# Designing a minibinder against the phosphodiesterase CpdA

An aspartate set among histidines marked the binding site on CpdA, a 3'5'-cyclic adenosine monophosphate phosphodiesterase from Gammaproteobacteria. No experiments stand behind the structures or binding outcomes described here; all are predictions.

Target sequence: MRITLQIIHLTDLHLRADADARLHGWLVEDAFQRVLAAALEALPRPDAIVLGGDLVDDESVRGYKRLDSTLARLPCPVLAMAGNHDDPLRMAQTLEHAVVHERLRVGEWQLMALDSHINGSEAGELGGQQLERLDGWLAENTAPTLIFVHHPPIDVGAAWIDAIGLHDRDALERVVAGRAHVKAVLCGHAHQAAELDFADRPCLVTPSTMRQFAPGAHSFTDDPARAPGYRLIEIAADQSFETTVKRVRSATAACG

Starting 64-residue minibinder: MRRETPAERLYEIALILGFWYADEPEAMERELPARLVRRHGGSLEEMRELVRAIRRYVEEEQRR

At the start, the binder's first helix placed W20 against that aspartate, target D57, in a pocket that included H14, H85 and H191. A short binder loop passed target H24, and the second helix presented arginines to target E59 and E122. Each mutant was made from the incumbent, the best design up to that point, and compared with it. Substitutions carried forward only when a mutant became the incumbent.

## The histidine pocket and the neighboring loop

Swapping E to G at position 24 gave a weaker predicted binder. This loop glutamate had only grazed target R22, yet the mutant could not be placed reliably. So light a contact explained little, though glycine may have made the loop too flexible.

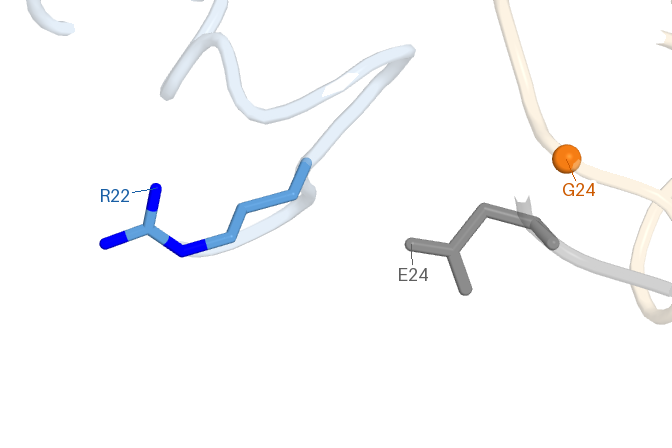
E to G at position 24, overlaid on the earlier pose near target R22, with the old side chain gray, the new residue orange and target residues blue. The close-ups each come from a single predicted structure, whose polar contacts are dashed; only those that persist from model to model count as bonds in the text.

For W to H at position 20, the prediction was worse binding. The tryptophan had hydrogen-bonded to target D57 and rested against H14, L23, H85, H191, M210, R211 and F213. No dependable pose emerged with histidine, whose smaller, more polar ring probably could not fill the same space.

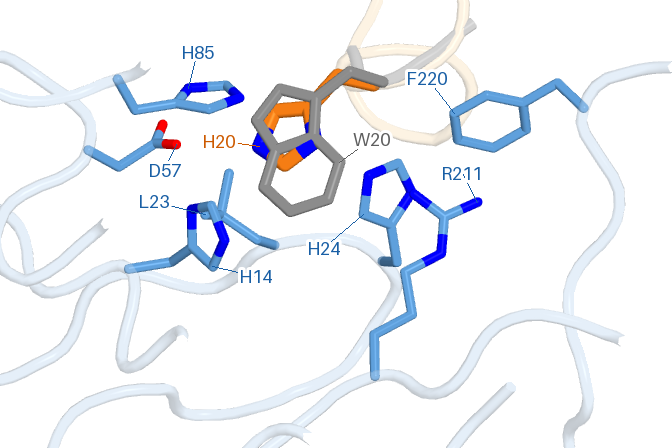
W to H at position 20, overlaid on the earlier pose among target H14, D57, H85 and R211.

The mutant with D to P at position 23 was a weaker predicted binder than the incumbent. The loop aspartate had lain against target H24, while the mutant's position was uncertain. Proline restricts the backbone and lacks an amide hydrogen, and either property might have disturbed the loop.

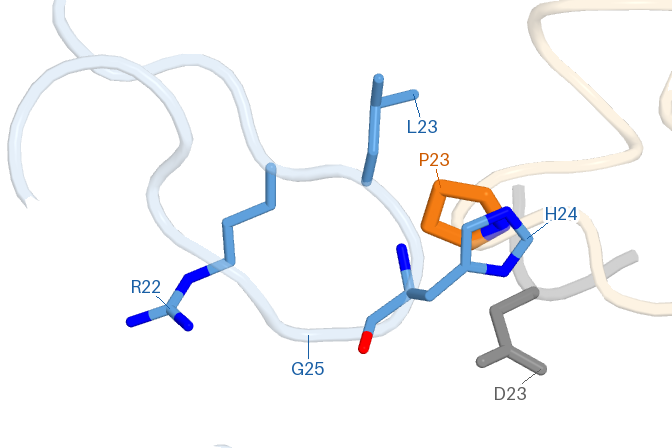
D to P at position 23, overlaid on the earlier pose beside target R22, L23, H24 and G25.

## The first helix and target E122

With I to N at position 16, the binder's predicted hold was about unchanged. The isoleucine, on the first helix, had made hydrophobic contact with target W160 and I164. The mutant had no trustworthy pose, so contacts could not explain this tolerance.

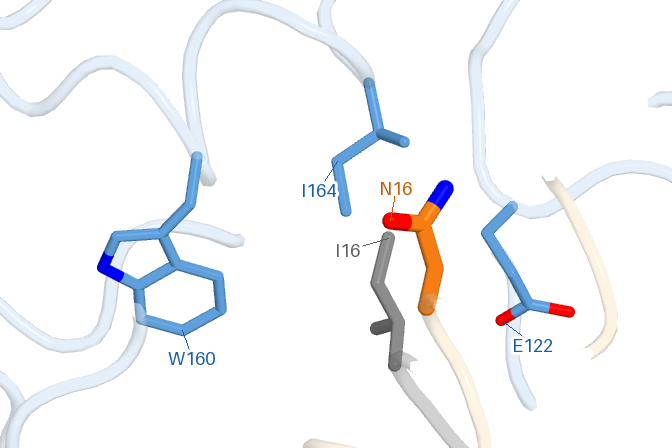
I to N at position 16, with target E122, W160 and I164.

Swapping I to N at position 13 and F to Y at position 19 produced a far stronger predicted binder, which became the incumbent. Both positions lay on the first helix. Binder I13 had leaned against target E122, whereas N13 hydrogen-bonded to it and touched G120. Binder Y19 only brushed target F220, where F19 had packed.

Elsewhere, binder W20 gained target H24 and F220 but lost M210, and binder R35 let go of target H85. An amide plausibly suited the E122 carboxylate better than a hydrocarbon did, but this mutant alone could not separate the two substitutions.

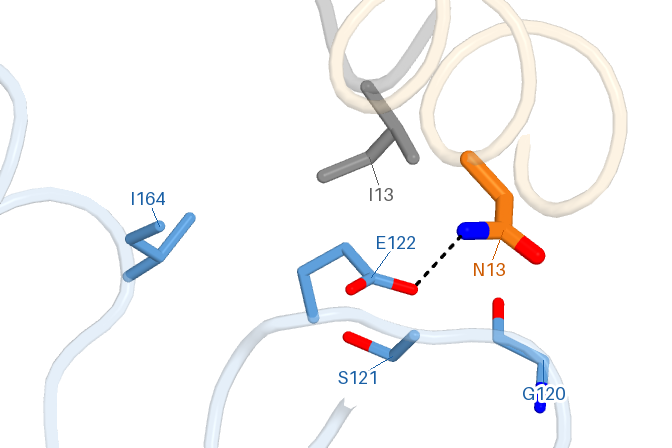
I to N at position 13, with target G120, S121, E122 and I164.

For L to F at position 17 with E to H at position 31, the forecast was far worse binding. Binder L17 had touched target E122, and E31 on the second helix had formed a salt bridge with target R16. The mutant found no convincing placement; added bulk, lost charge or both could have been responsible.

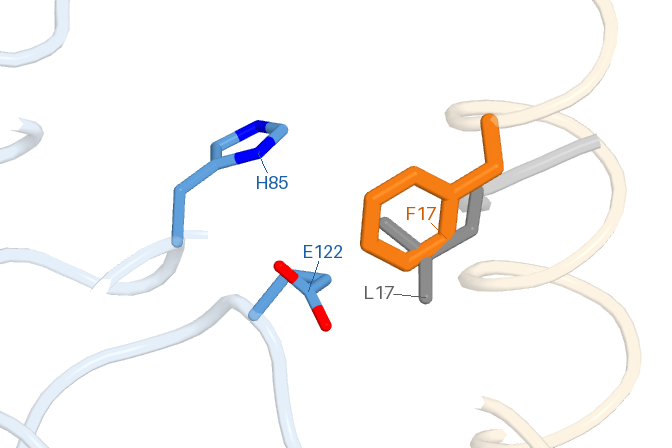
L to F at position 17, with target H85 and E122.

The mutant with N to V at position 13 was modelled as a weaker binder than the incumbent. Valine sat against target S121 and E122 but could not supply asparagine's hydrogen bond. Binder Y21 also lost target L23 and D57, although binder R35 regained target H85. This single substitution suggested that a hydrogen-bond donor mattered at position 13.

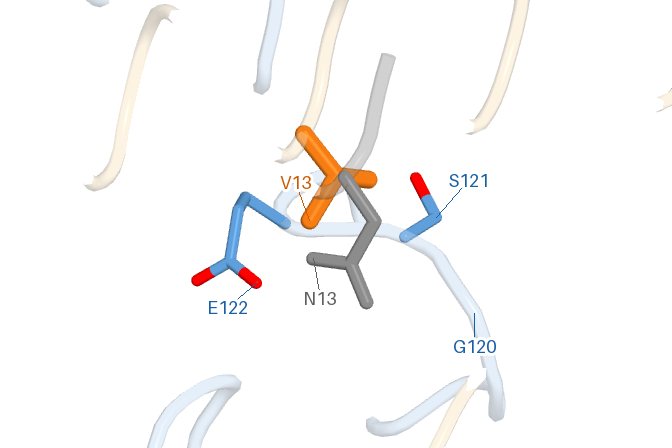
N to V at position 13, with target G120, S121 and E122.

## The loop and the contacts on either side

With N to L at position 13 and E to L at position 24, the predicted hold loosened sharply. In the incumbent, N13 had hydrogen-bonded to target E122, and E24 to the backbone of target H24. Leucine side chains can make neither bond, which may explain why no reliable pose was found.

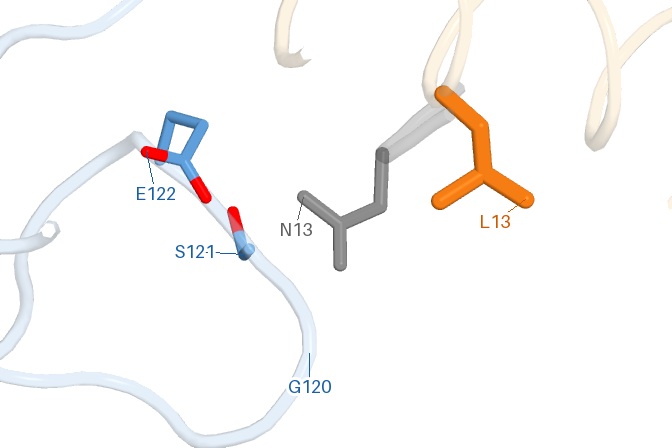
N to L at position 13, overlaid on the earlier pose beside target G120, S121 and E122.

Swapping E to N at position 24 and R to N at position 35 left a far weaker predicted binder, with no clear placement. Binder E24 had bonded to the backbone of target H24. Binder R35, on the second helix, had reached the target's D57 backbone and touched E59, despite lying near the positive R16. Asparagine may have been too short to do the same.

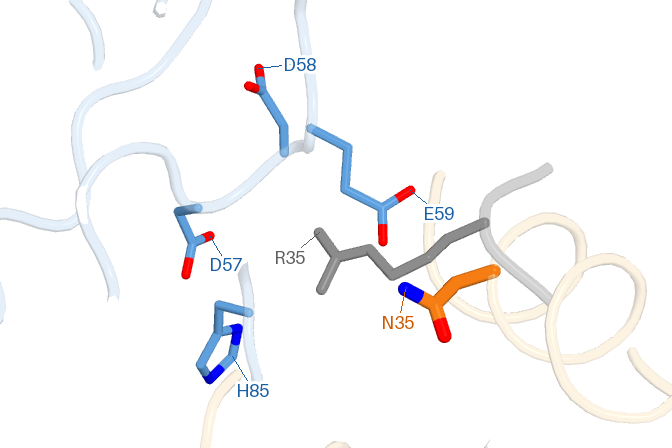
R to N at position 35, with target D57, D58, E59 and H85.

For N to H at position 13 with E to N at position 24, the prediction was little change. Binder H13 hydrogen-bonded to target E122 and the G120 backbone, while N24 made no lasting contact. Binder R39 exchanged its salt bridge with target E122 for one with D87. The loop's lost hydrogen bond appeared dispensable here, though gains elsewhere might have offset it.

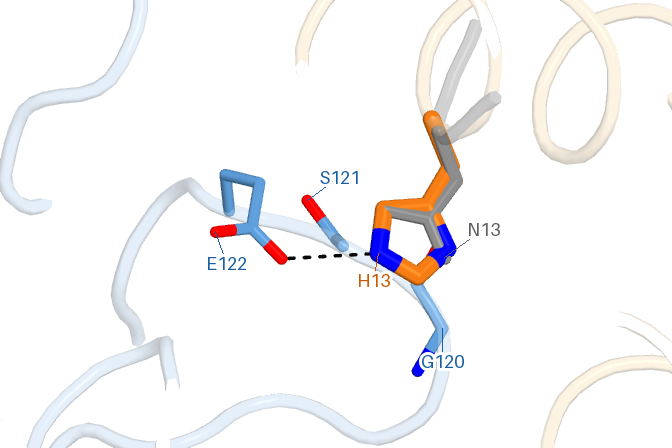
N to H at position 13, with target G120, S121 and E122.

The mutant with E to I at position 24 and R to V at position 38 was a far weaker predicted binder than the incumbent. Branched hydrocarbons replaced both the loop's link to target H24 and the second-helix arginine that had paired with target E59. The pose was unresolved, and neither substitution could be blamed alone.

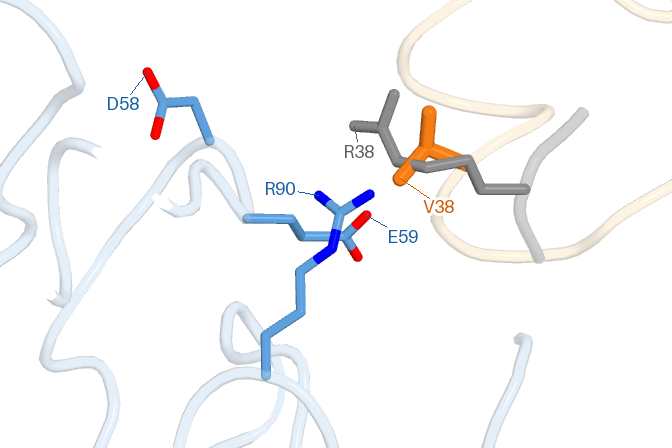
R to V at position 38, overlaid on the earlier pose near target D58, E59 and R90.

## Around target R16 and H24

With A to L at position 27, the predicted hold tightened greatly, and this mutant became the incumbent. The alanine, early in the second helix, had made no stable contact, whereas leucine reached target R16. Arginine's hydrocarbon stem and flat head can both support a nonpolar neighbor, which probably helped. Binder W20 also gained packing and a backbone hydrogen bond with target R211, although binder E31 came near the like-charged target D58.

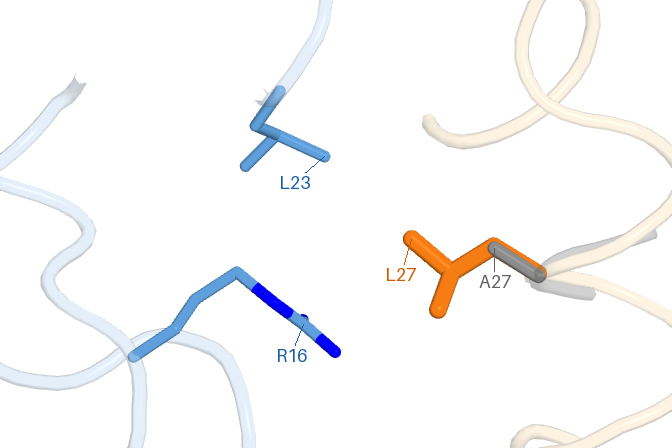
A to L at position 27, with target R16 and L23.

Swapping D to Y at position 23 gave a far weaker predicted binder. The aspartate had touched and hydrogen-bonded to target H24. In a shifted pose, tyrosine bonded to target H14 and D57 and lay against H85 and F220, all partners of W20 in the incumbent. Binder N13 lost target G120 and E122. The new ring seemed to compete for the pocket and pull the first helix out of place.

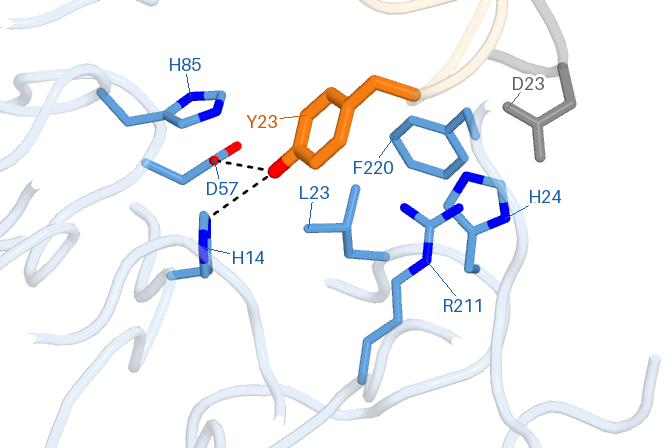
D to Y at position 23, with the old binder overlaid on the new pose among target H14, H24, D57, H85 and F220.

For E to Y at position 24 with R to A at position 38, far worse binding was expected. Tyrosine skimmed target R22 and L23 in place of the bond to the H24 backbone, and alanine gave up the salt bridge to target E59. Apparently little made up for these polar contacts, though their separate costs were unknown.

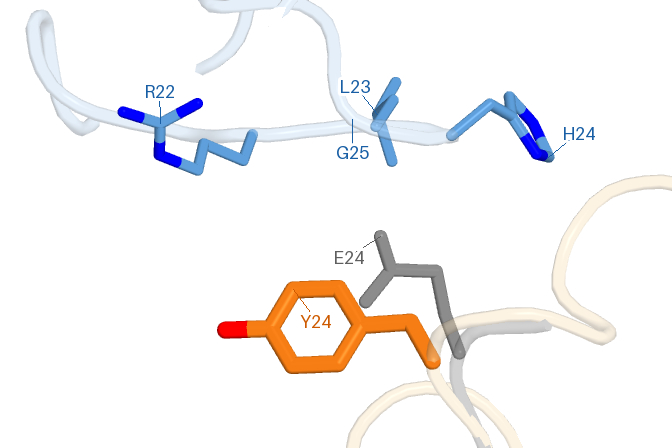
E to Y at position 24, with target R22, L23, H24 and G25.

The mutant with L to I at position 27 was about equal to the incumbent in predicted binding, so leucine stayed. Isoleucine still met target R16, although binder W20 lost its backbone hydrogen bond to target R211. Nonpolar contact with R16 therefore seemed more important than that bond or the exact branching.

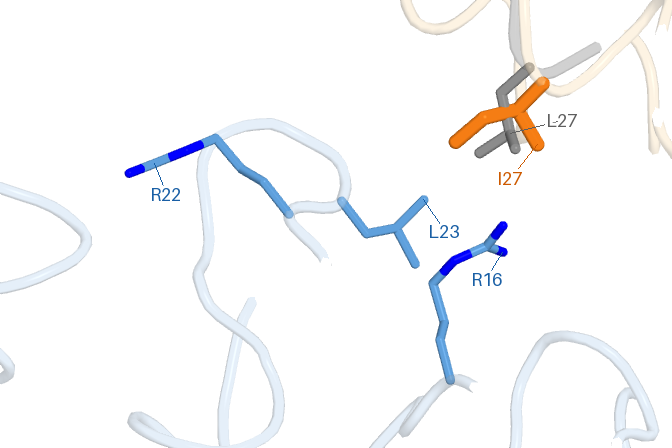
L to I at position 27, with target R16, R22 and L23.

## Around target D57 and E59

With W to T at position 20 and Y to L at position 21, the computed hold became much looser. Binder W20 had filled the histidine pocket, Y21 had rested on target L23, and both had hydrogen-bonded to target D57. The mutant had no credible pose, plausibly because the smaller side chains could not reproduce this mix of broad packing and polar bonding.

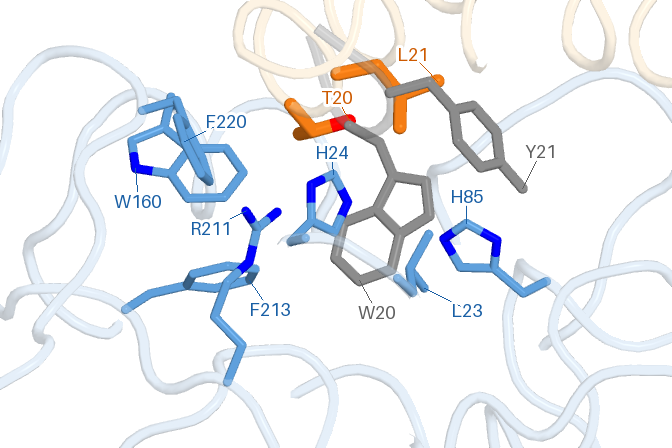
W to T at position 20 and Y to L at position 21, with target L23, H24, H85, R211 and F213.

Swapping R to Y at position 39 left predicted binding much like that of the incumbent, which was kept. This second-helix arginine had formed salt bridges with target E59 and E122. Tyrosine instead hydrogen-bonded to E59 and lay along N119 and G120, while binder H40 gained a bond to the target's G120 backbone. These contacts may have balanced the lost charge.

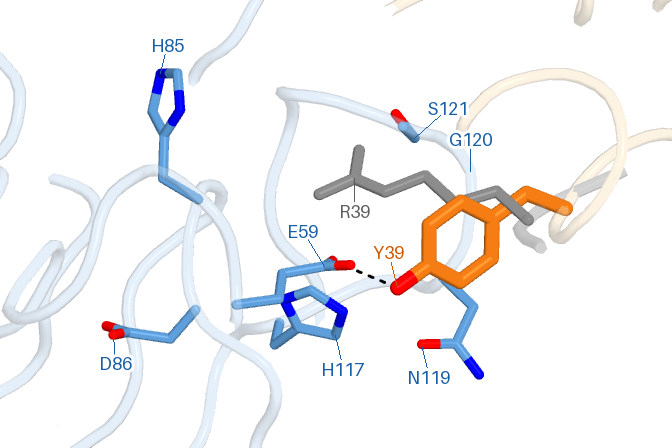
R to Y at position 39, with target E59, N119, G120 and S121.

## The whole interface

The best design carried I to N at position 13, F to Y at position 19 and A to L at position 27. It was predicted to bind far better than the start, with a confidently modelled interface.

Final sequence: MRRETPAERLYENALILGYWYADEPELMERELPARLVRRHGGSLEEMRELVRAIRRYVEEEQRR

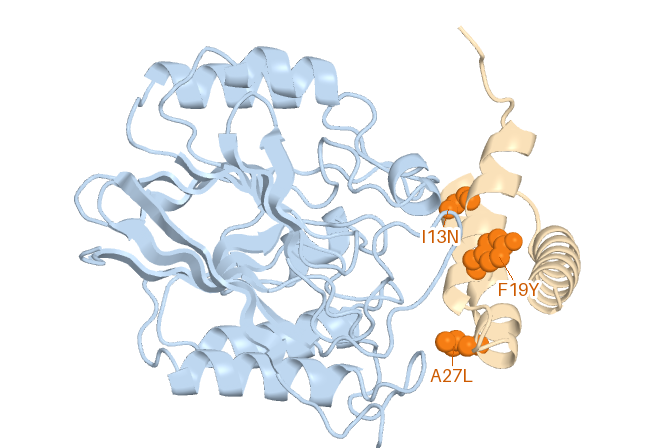
The final complex, with the target pale blue, the binder pale orange and side chains that differ from the start as orange spheres.

The predictions favored tryptophan at binder position 20 in the histidine pocket, a hydrogen-bond donor such as asparagine at 13 facing target E122, and leucine or isoleucine at 27 against target R16. Binder L17, Y21, E31, R35 and R38 looked worth keeping, although each was changed only alongside another residue. Position 39 accepted arginine or tyrosine, and the effect of Y19 was never isolated.

In the binder loop, the predictions favored aspartate at 23 and a polar residue at 24. They argued against shrinking W20, a nonpolar side chain at 13, proline or tyrosine at 23, and glycine at 24.